The starting design was an antibody Fv modelled against a bacterial cold-shock domain (CSD) protein, or possibly one domain of it. Both its heavy chain (HC) and its light chain (LC) rested on a long target loop, and the LC also covered the target's C-terminal end.

Target sequence: MKGRQQWAALALGVACAAVFKERLIPMATGVVKWFNADKGFGFIQQDDGGPDVFVHFSAIQSTGFKELYEGDRVEYAVTQGPKGPQAENVVRQM

Starting design: VH: QVQLVQSGAEVKKPGASVKVSCKAFGYIFIDSLTHWVRQAPGQGLEWVGWINPKNGVTNYAQKFQGRVTMTRDTSISTAYMELSRLRSDDTAVYYCARGQDGIGGLPIWGQGTMVTVSS VL: DIQMTQSPSSVSASVGDRVTIACRASESVRKYLNWYQQRPGKAPQLLIYAADKLLSGVPSRFSGSGSGTDFTLTINSLQPEDFATYYCQQDYVFPLTFGGGTKLEIK

Residues are numbered sequentially along each chain, not by an antibody scheme, and those without an HC or LC label belong to the target. All structures and changes in binding described here were computed, not measured.

HC Leu33, HC Trp50 and HC Asn52 gathered around target Gln61, while CDR-H3 made backbone hydrogen bonds along Thr63, Gly64 and Phe65. LC Asp91 and LC Leu96 also held Thr63, and LC Tyr49 and LC Ala50 lay against Phe65. LC Arg30 formed a salt bridge with Asp72, and CDR-L3 stretched across Val91 to Met94.

Round 1 changed LC Lys31 to Phe and LC Tyr92 to Gln, giving a poorer predicted binder than the start. The lysine had only grazed Tyr69, whereas the tyrosine had packed against and hydrogen-bonded to both Asp72 and Arg92, the latter through its backbone. The variant could not be placed reliably, so its contacts were unknown and neither substitution could be singled out.

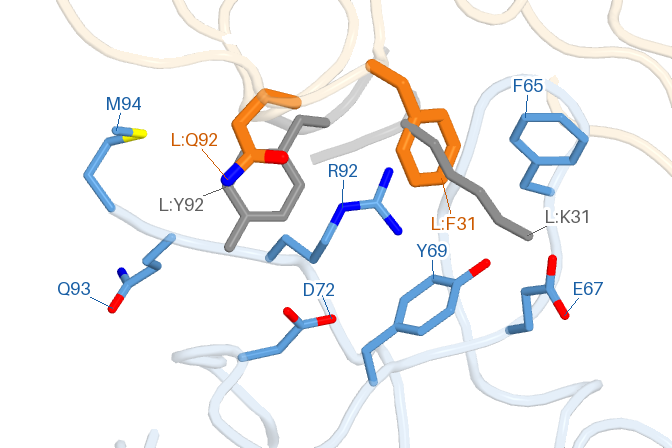
LC Lys31 to Phe and LC Tyr92 to Gln, with old side chains in gray, new ones in orange and target residues, including Tyr69, Asp72 and Arg92, in blue. The close-ups each come from a single predicted structure, whose polar contacts are dashed; a bond that most other predictions lack is treated as absent in the text.

In round 2, HC Trp50 to Lys and HC Gly99 to Leu came out far behind the start in the prediction. The tryptophan in CDR-H2 had rested against Gln61, and the glycine in CDR-H3 had shared a backbone hydrogen bond with Thr63. No dependable pose emerged. Trading a broad ring for a flexible, charged chain may have hurt, as may placing a branched hydrophobic group beside Thr63.

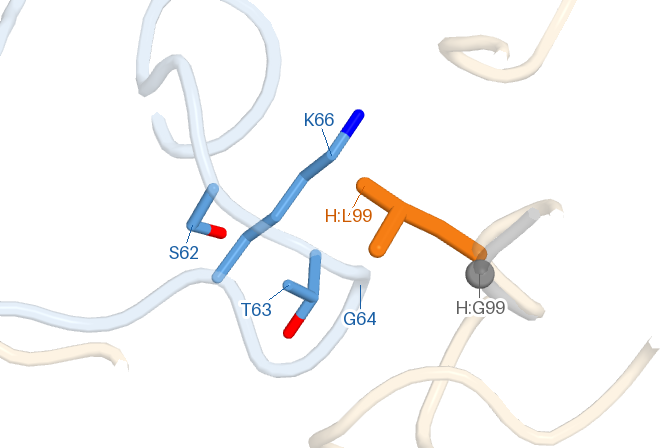
HC Gly99 to Leu, overlaid on the earlier pose, beside target Ser62, Thr63, Gly64 and Lys66.

Round 3 paired HC Arg98 to Val with LC Tyr92 to Trp and ranked far lower than the start. The arginine, at the base of CDR-H3, had made no lasting target contact, though residues there often support the loop's shape. Tryptophan may also have been too bulky for the tyrosine's place against Asp72 and Arg92. Without a trustworthy pose, both ideas remained conjecture.

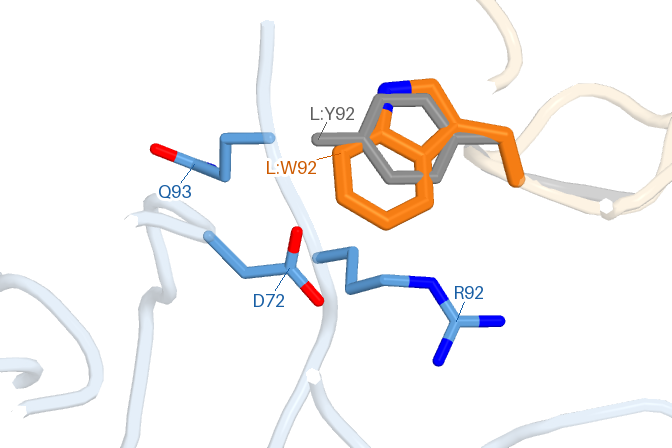
LC Tyr92 to Trp, overlaid on the earlier pose, with target Asp72, Arg92 and Gln93.

HC Gln100 to His and LC Lys53 to Phe, in round 4, were predicted to destabilize the complex greatly. The glutamine had only brushed Thr63 and Gly64, and the lysine, in CDR-L2, had just reached Phe65. Such faint contacts did not explain so large a loss, and the variant's position on the target was uncertain.

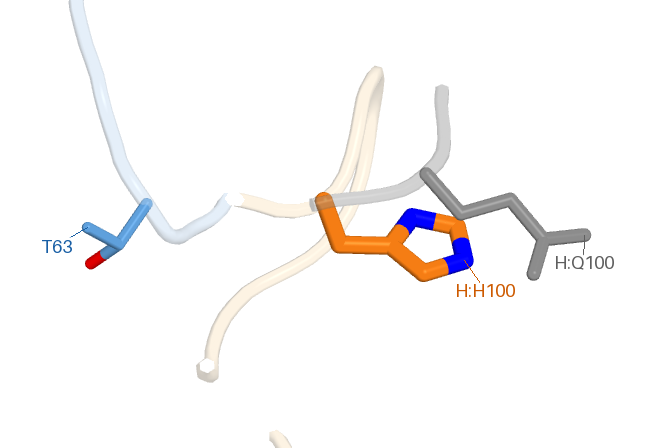
HC Gln100 to His next to target Thr63.

Round 5 altered two CDR-H3 neighbours, HC Ile103 to Leu and HC Gly104 to Asn, and produced a much poorer predicted binder. The isoleucine had been hydrogen-bonded to Phe65, backbone to backbone, and the glycine had lightly touched Thr63 and Phe65. The new contacts could not be established. Because glycine permits tight turns and close approach, a side chain here may have disturbed the loop's fit.

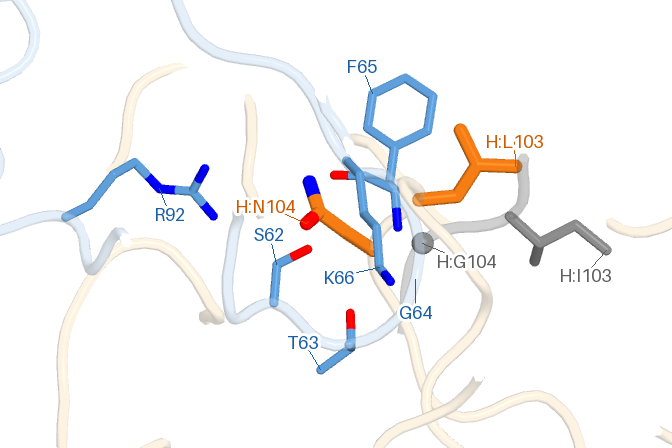
HC Ile103 to Leu and HC Gly104 to Asn, overlaid on the earlier pose, with target Ser62 through Lys66 and Arg92.

With HC Leu33 to Trp and HC Asp101 to Val, round 6 ranked far below the start, which remained the current lead. The leucine in CDR-H1 had packed against Gln61, while the aspartate had skimmed Gly64 and Lys66. A large ring might have crowded Gln61, but there was no reliable pose to show it, and this round alone could not separate the two substitutions.

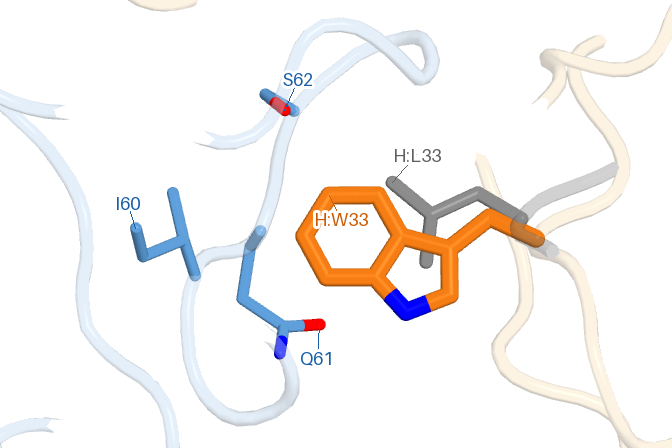
HC Leu33 to Trp, overlaid on the earlier pose, near target Ile60, Gln61 and Ser62.

Round 7 combined HC Gly99 to Asp with LC Tyr92 to Ile and came out far ahead in the prediction. HC Asp99 packed against Thr63 in place of the glycine's backbone hydrogen bond. LC Ile92 kept the backbone bond to Arg92 but gave up the tyrosine's packing and its bond to Asp72, so those contacts were evidently dispensable in this setting.

The binder also shifted. HC Gly102, HC Ile103 and HC Gly105 lost their backbone bonds to the target loop, while new hydrogen bonds joined HC Asn55 to Asn89 and LC Tyr32 to Glu67, whose backbone it had bonded before. LC Arg30 moved near the like-charged Arg92, normally a cost. The gain may have come from the new seating as a whole and could not be assigned to either substitution. Both were carried forward in the current lead.

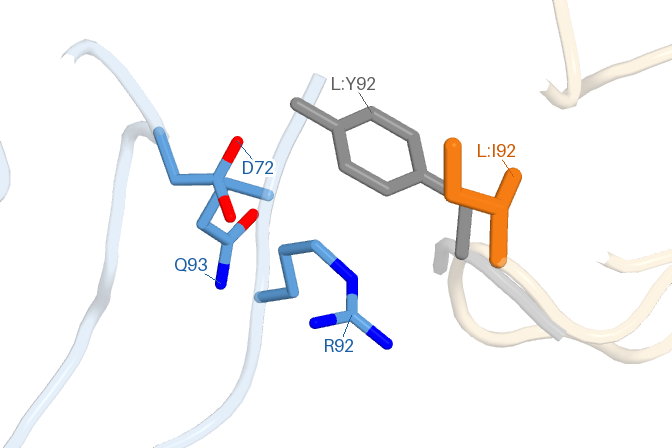
LC Tyr92 to Ile with target Asp72, Arg92 and Gln93.

Round 8 changed only LC Tyr32 to Trp, in CDR-L1, and was predicted to destabilize the complex severely. The tyrosine's hydrogen bond to Glu67 gave way to packing against Gly64, Phe65 and Glu67, and the pose moved. HC His35 gained a hydrogen bond to Thr63, and CDR-H3 made new backbone bonds to Thr63 and Phe65. However, LC Asp91 lost its bond to Thr63 and LC Phe94 came away from Ser62. The larger ring, lacking a hydroxyl, seemed to upset LC contacts worth more than those gained.

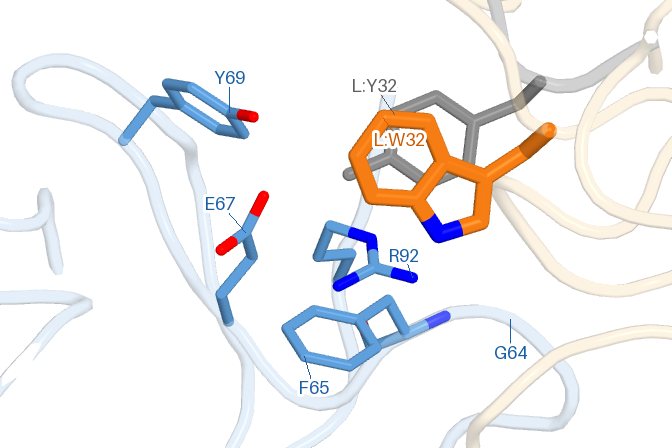
LC Tyr32 to Trp among target Gly64, Phe65, Glu67, Tyr69 and Arg92.

Round 9 changed only HC Asp101 to Val and yielded a better predicted binder. Valine touched Gly64 and Lys66 as lightly as aspartate had, but the adjacent HC Gly102 regained its backbone hydrogen bond with Gly64. The β-branched residue may have favored a loop shape that allowed this bond, and it became part of the current lead. Its success cast suspicion on HC Trp33 in round 6, although that round had a different background.

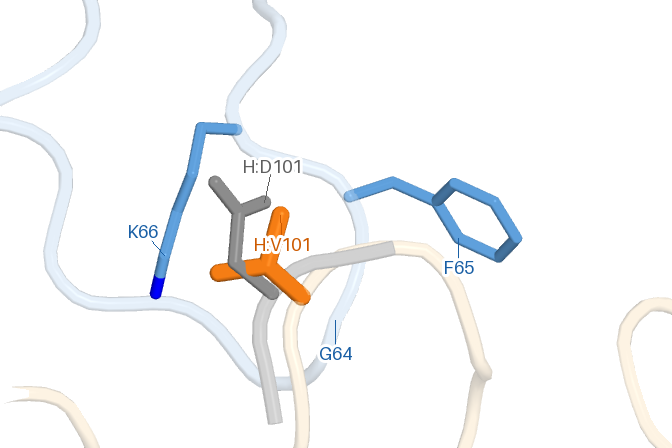
HC Asp101 to Val beside target Gly64, Phe65 and Lys66.

In round 10, HC Trp50 to Tyr ranked about level with the current lead. Where tryptophan had packed against Gln61, the smaller ring made only glancing contact with Gln61 and Val91, and LC Phe94 lost its packing on Val91. The position appeared to tolerate another aromatic residue despite the looser fit. The tryptophan was retained.

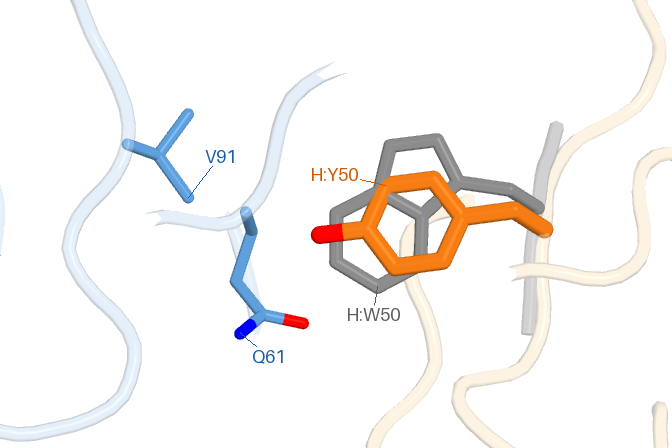
HC Trp50 to Tyr with target Gln61 and Val91.

Round 11 introduced HC Asp99 to Pro and HC Gly104 to Asp, and the pair fell far behind in the prediction. The aspartate being replaced had lain against Thr63, and the glycine had grazed Phe65. The variant had no well-defined pose. Proline restricts the backbone and removes its amide hydrogen, and a carboxylate is a poor partner for a phenyl ring, so either change could have harmed the fit of CDR-H3.

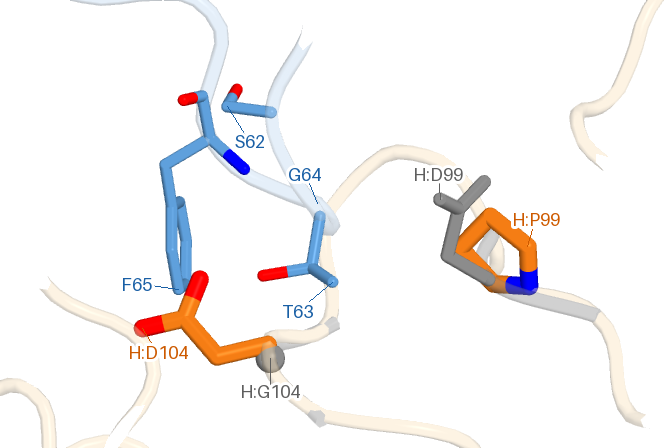
HC Asp99 to Pro and HC Gly104 to Asp, overlaid on the earlier pose, along target Ser62 through Phe65.

HC Gly104 to Ser and LC Val93 to Leu made the round 12 variant a much poorer predicted binder. Serine pressed against Phe65 more fully than glycine had, and leucine covered Arg92, Gln93 and Met94 just as valine did. The only contact lost was between the framework residue LC Ile2 and Met94, which hardly explained the size of the drop. Every replacement of HC Gly104 had fared badly, suggesting a need for glycine, though each had come with a second substitution.

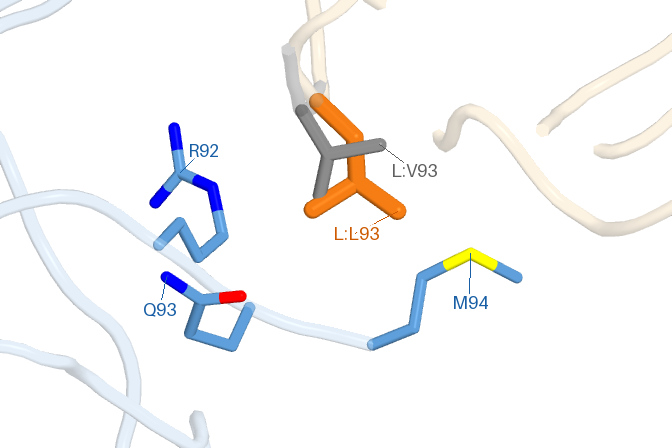
LC Val93 to Leu against target Arg92, Gln93 and Met94.

Round 13, HC Gln100 to Asn, ranked far lower than the current lead. The glutamine had made only marginal contact with Gly64, yet shortening it by one methylene left the complex without a credible pose. Target contacts did not account for this. Together with the histidine in round 4, it suggested that glutamine helped to maintain the conformation of CDR-H3.

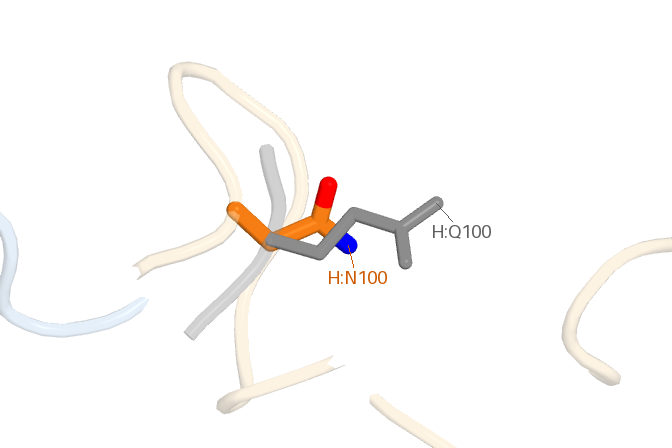
HC Gln100 to Asn, with no target residue near enough to be drawn.

Round 14 changed HC Phe29 to Asp and HC Ile30 to Thr, which together were predicted to stabilize the complex. Neither CDR-H1 position held a steady target contact before or after. Next to them, however, HC Asp31 gained a backbone hydrogen bond to Lys66, while HC Asn55 lost its bond to Asn89. The benefit was probably indirect, perhaps through a rearranged CDR-H1, and the share of each substitution was unknown. Both entered the current lead.

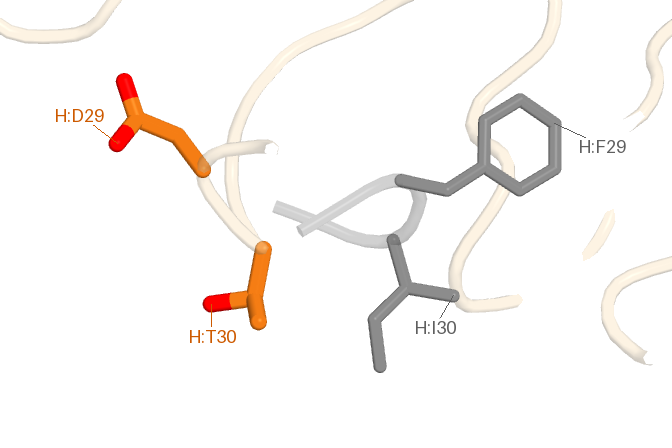
HC Phe29 to Asp and HC Ile30 to Thr, with the earlier binder overlaid on the variant's pose and no target residue near enough to be drawn.

In round 15, HC Asp99 to Tyr and LC Phe94 to His came out far behind in the prediction. The aspartate had packed against Thr63, and the phenylalanine in CDR-L3 had spanned Gln61, Ser62 and Val91. Tyrosine may have been too large beside Thr63, or histidine too small and polar to replace the phenyl ring. The modelled pose was too uncertain to decide.

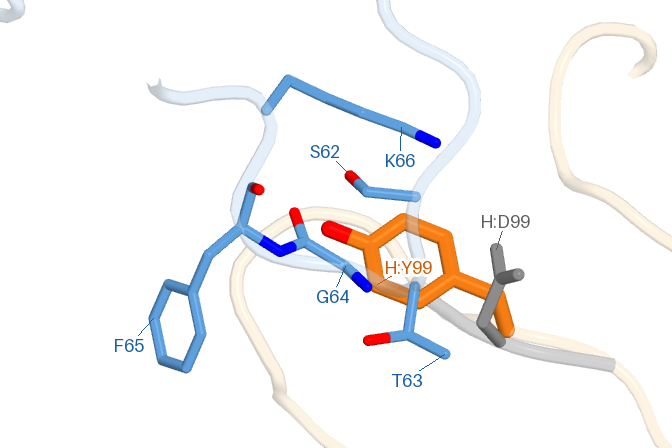
HC Asp99 to Tyr, overlaid on the earlier pose, along target Ser62 through Lys66.

Round 16 brought HC Gly102 to Ile and LC Glu27 to Tyr, and it ranked lower than the current lead. LC Tyr27 lay against Met94 as the glutamate had, but HC Ile102 lost the backbone bond to Gly64 and made no lasting contact. As the pose shifted, LC Tyr32 exchanged its bond to Glu67 for packing on Arg92, and LC Tyr49 and LC Ala50 left Phe65. A bulky residue in the CDR-H3 turn was a plausible cause, though it was not tested alone.

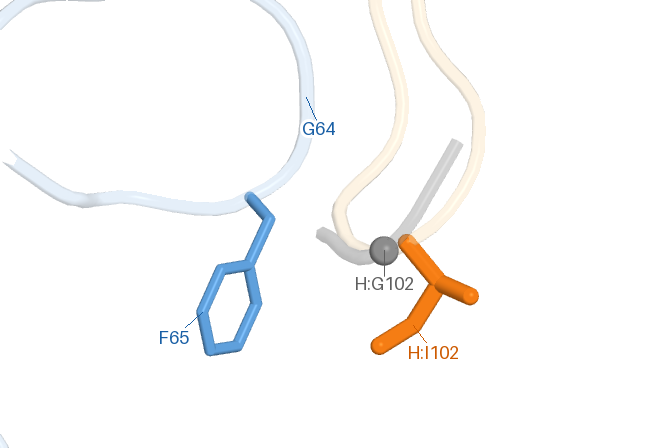
HC Gly102 to Ile near target Gly64 and Phe65.

The best design overall was the one from round 14, a far better predicted binder than the start. It carried HC Phe29 to Asp, HC Ile30 to Thr, HC Gly99 to Asp, HC Asp101 to Val and LC Tyr92 to Ile, and its interface was modelled with confidence.

Final design: VH: QVQLVQSGAEVKKPGASVKVSCKAFGYIDTDSLTHWVRQAPGQGLEWVGWINPKNGVTNYAQKFQGRVTMTRDTSISTAYMELSRLRSDDTAVYYCARDQVGIGGLPIWGQGTMVTVSS VL: DIQMTQSPSSVSASVGDRVTIACRASESVRKYLNWYQQRPGKAPQLLIYAADKLLSGVPSRFSGSGSGTDFTLTINSLQPEDFATYYCQQDIVFPLTFGGGTKLEIK

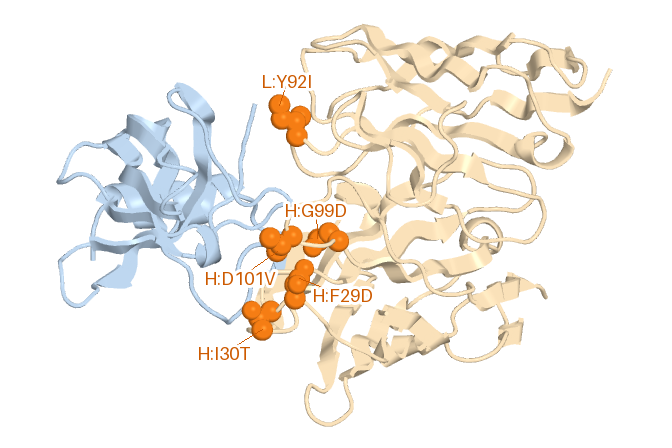
The whole final complex, with the target in pale blue, the binder in pale orange and side chains that differ from the start as orange spheres.

The predictions favored a binder that held both the target loop from Gln61 to Tyr69 and the C-terminal stretch from Asn89 to Met94. Gln61 was met by an aromatic residue at HC 50, either Trp or Tyr, and by a hydrogen bond from HC Asn52. Thr63 sat among HC Asp99, LC Asp91 and LC Leu96, and Phe65 against LC Tyr49 and LC Ala50. The acidic Glu67 and Asp72 had polar partners in LC Tyr32 and LC Arg30. Hydrophobic side chains at LC Val93 and LC Phe94 covered the C-terminal end.

The largest predicted gain came from Asp at HC 99 together with Ile at LC 92. Further gains came from residues with little or no target contact, Val at HC 101 and the Asp and Thr pair at HC 29 and 30, each change accompanied by a new backbone hydrogen bond next door. The clearest things to avoid were Trp at LC 32 and Asn at HC 100, both tested alone. Paired substitutions argued less firmly for keeping glycine at HC 102 and HC 104, and against Leu, Pro or Tyr at HC 99, Gln or Trp at LC 92, and Trp at HC 33.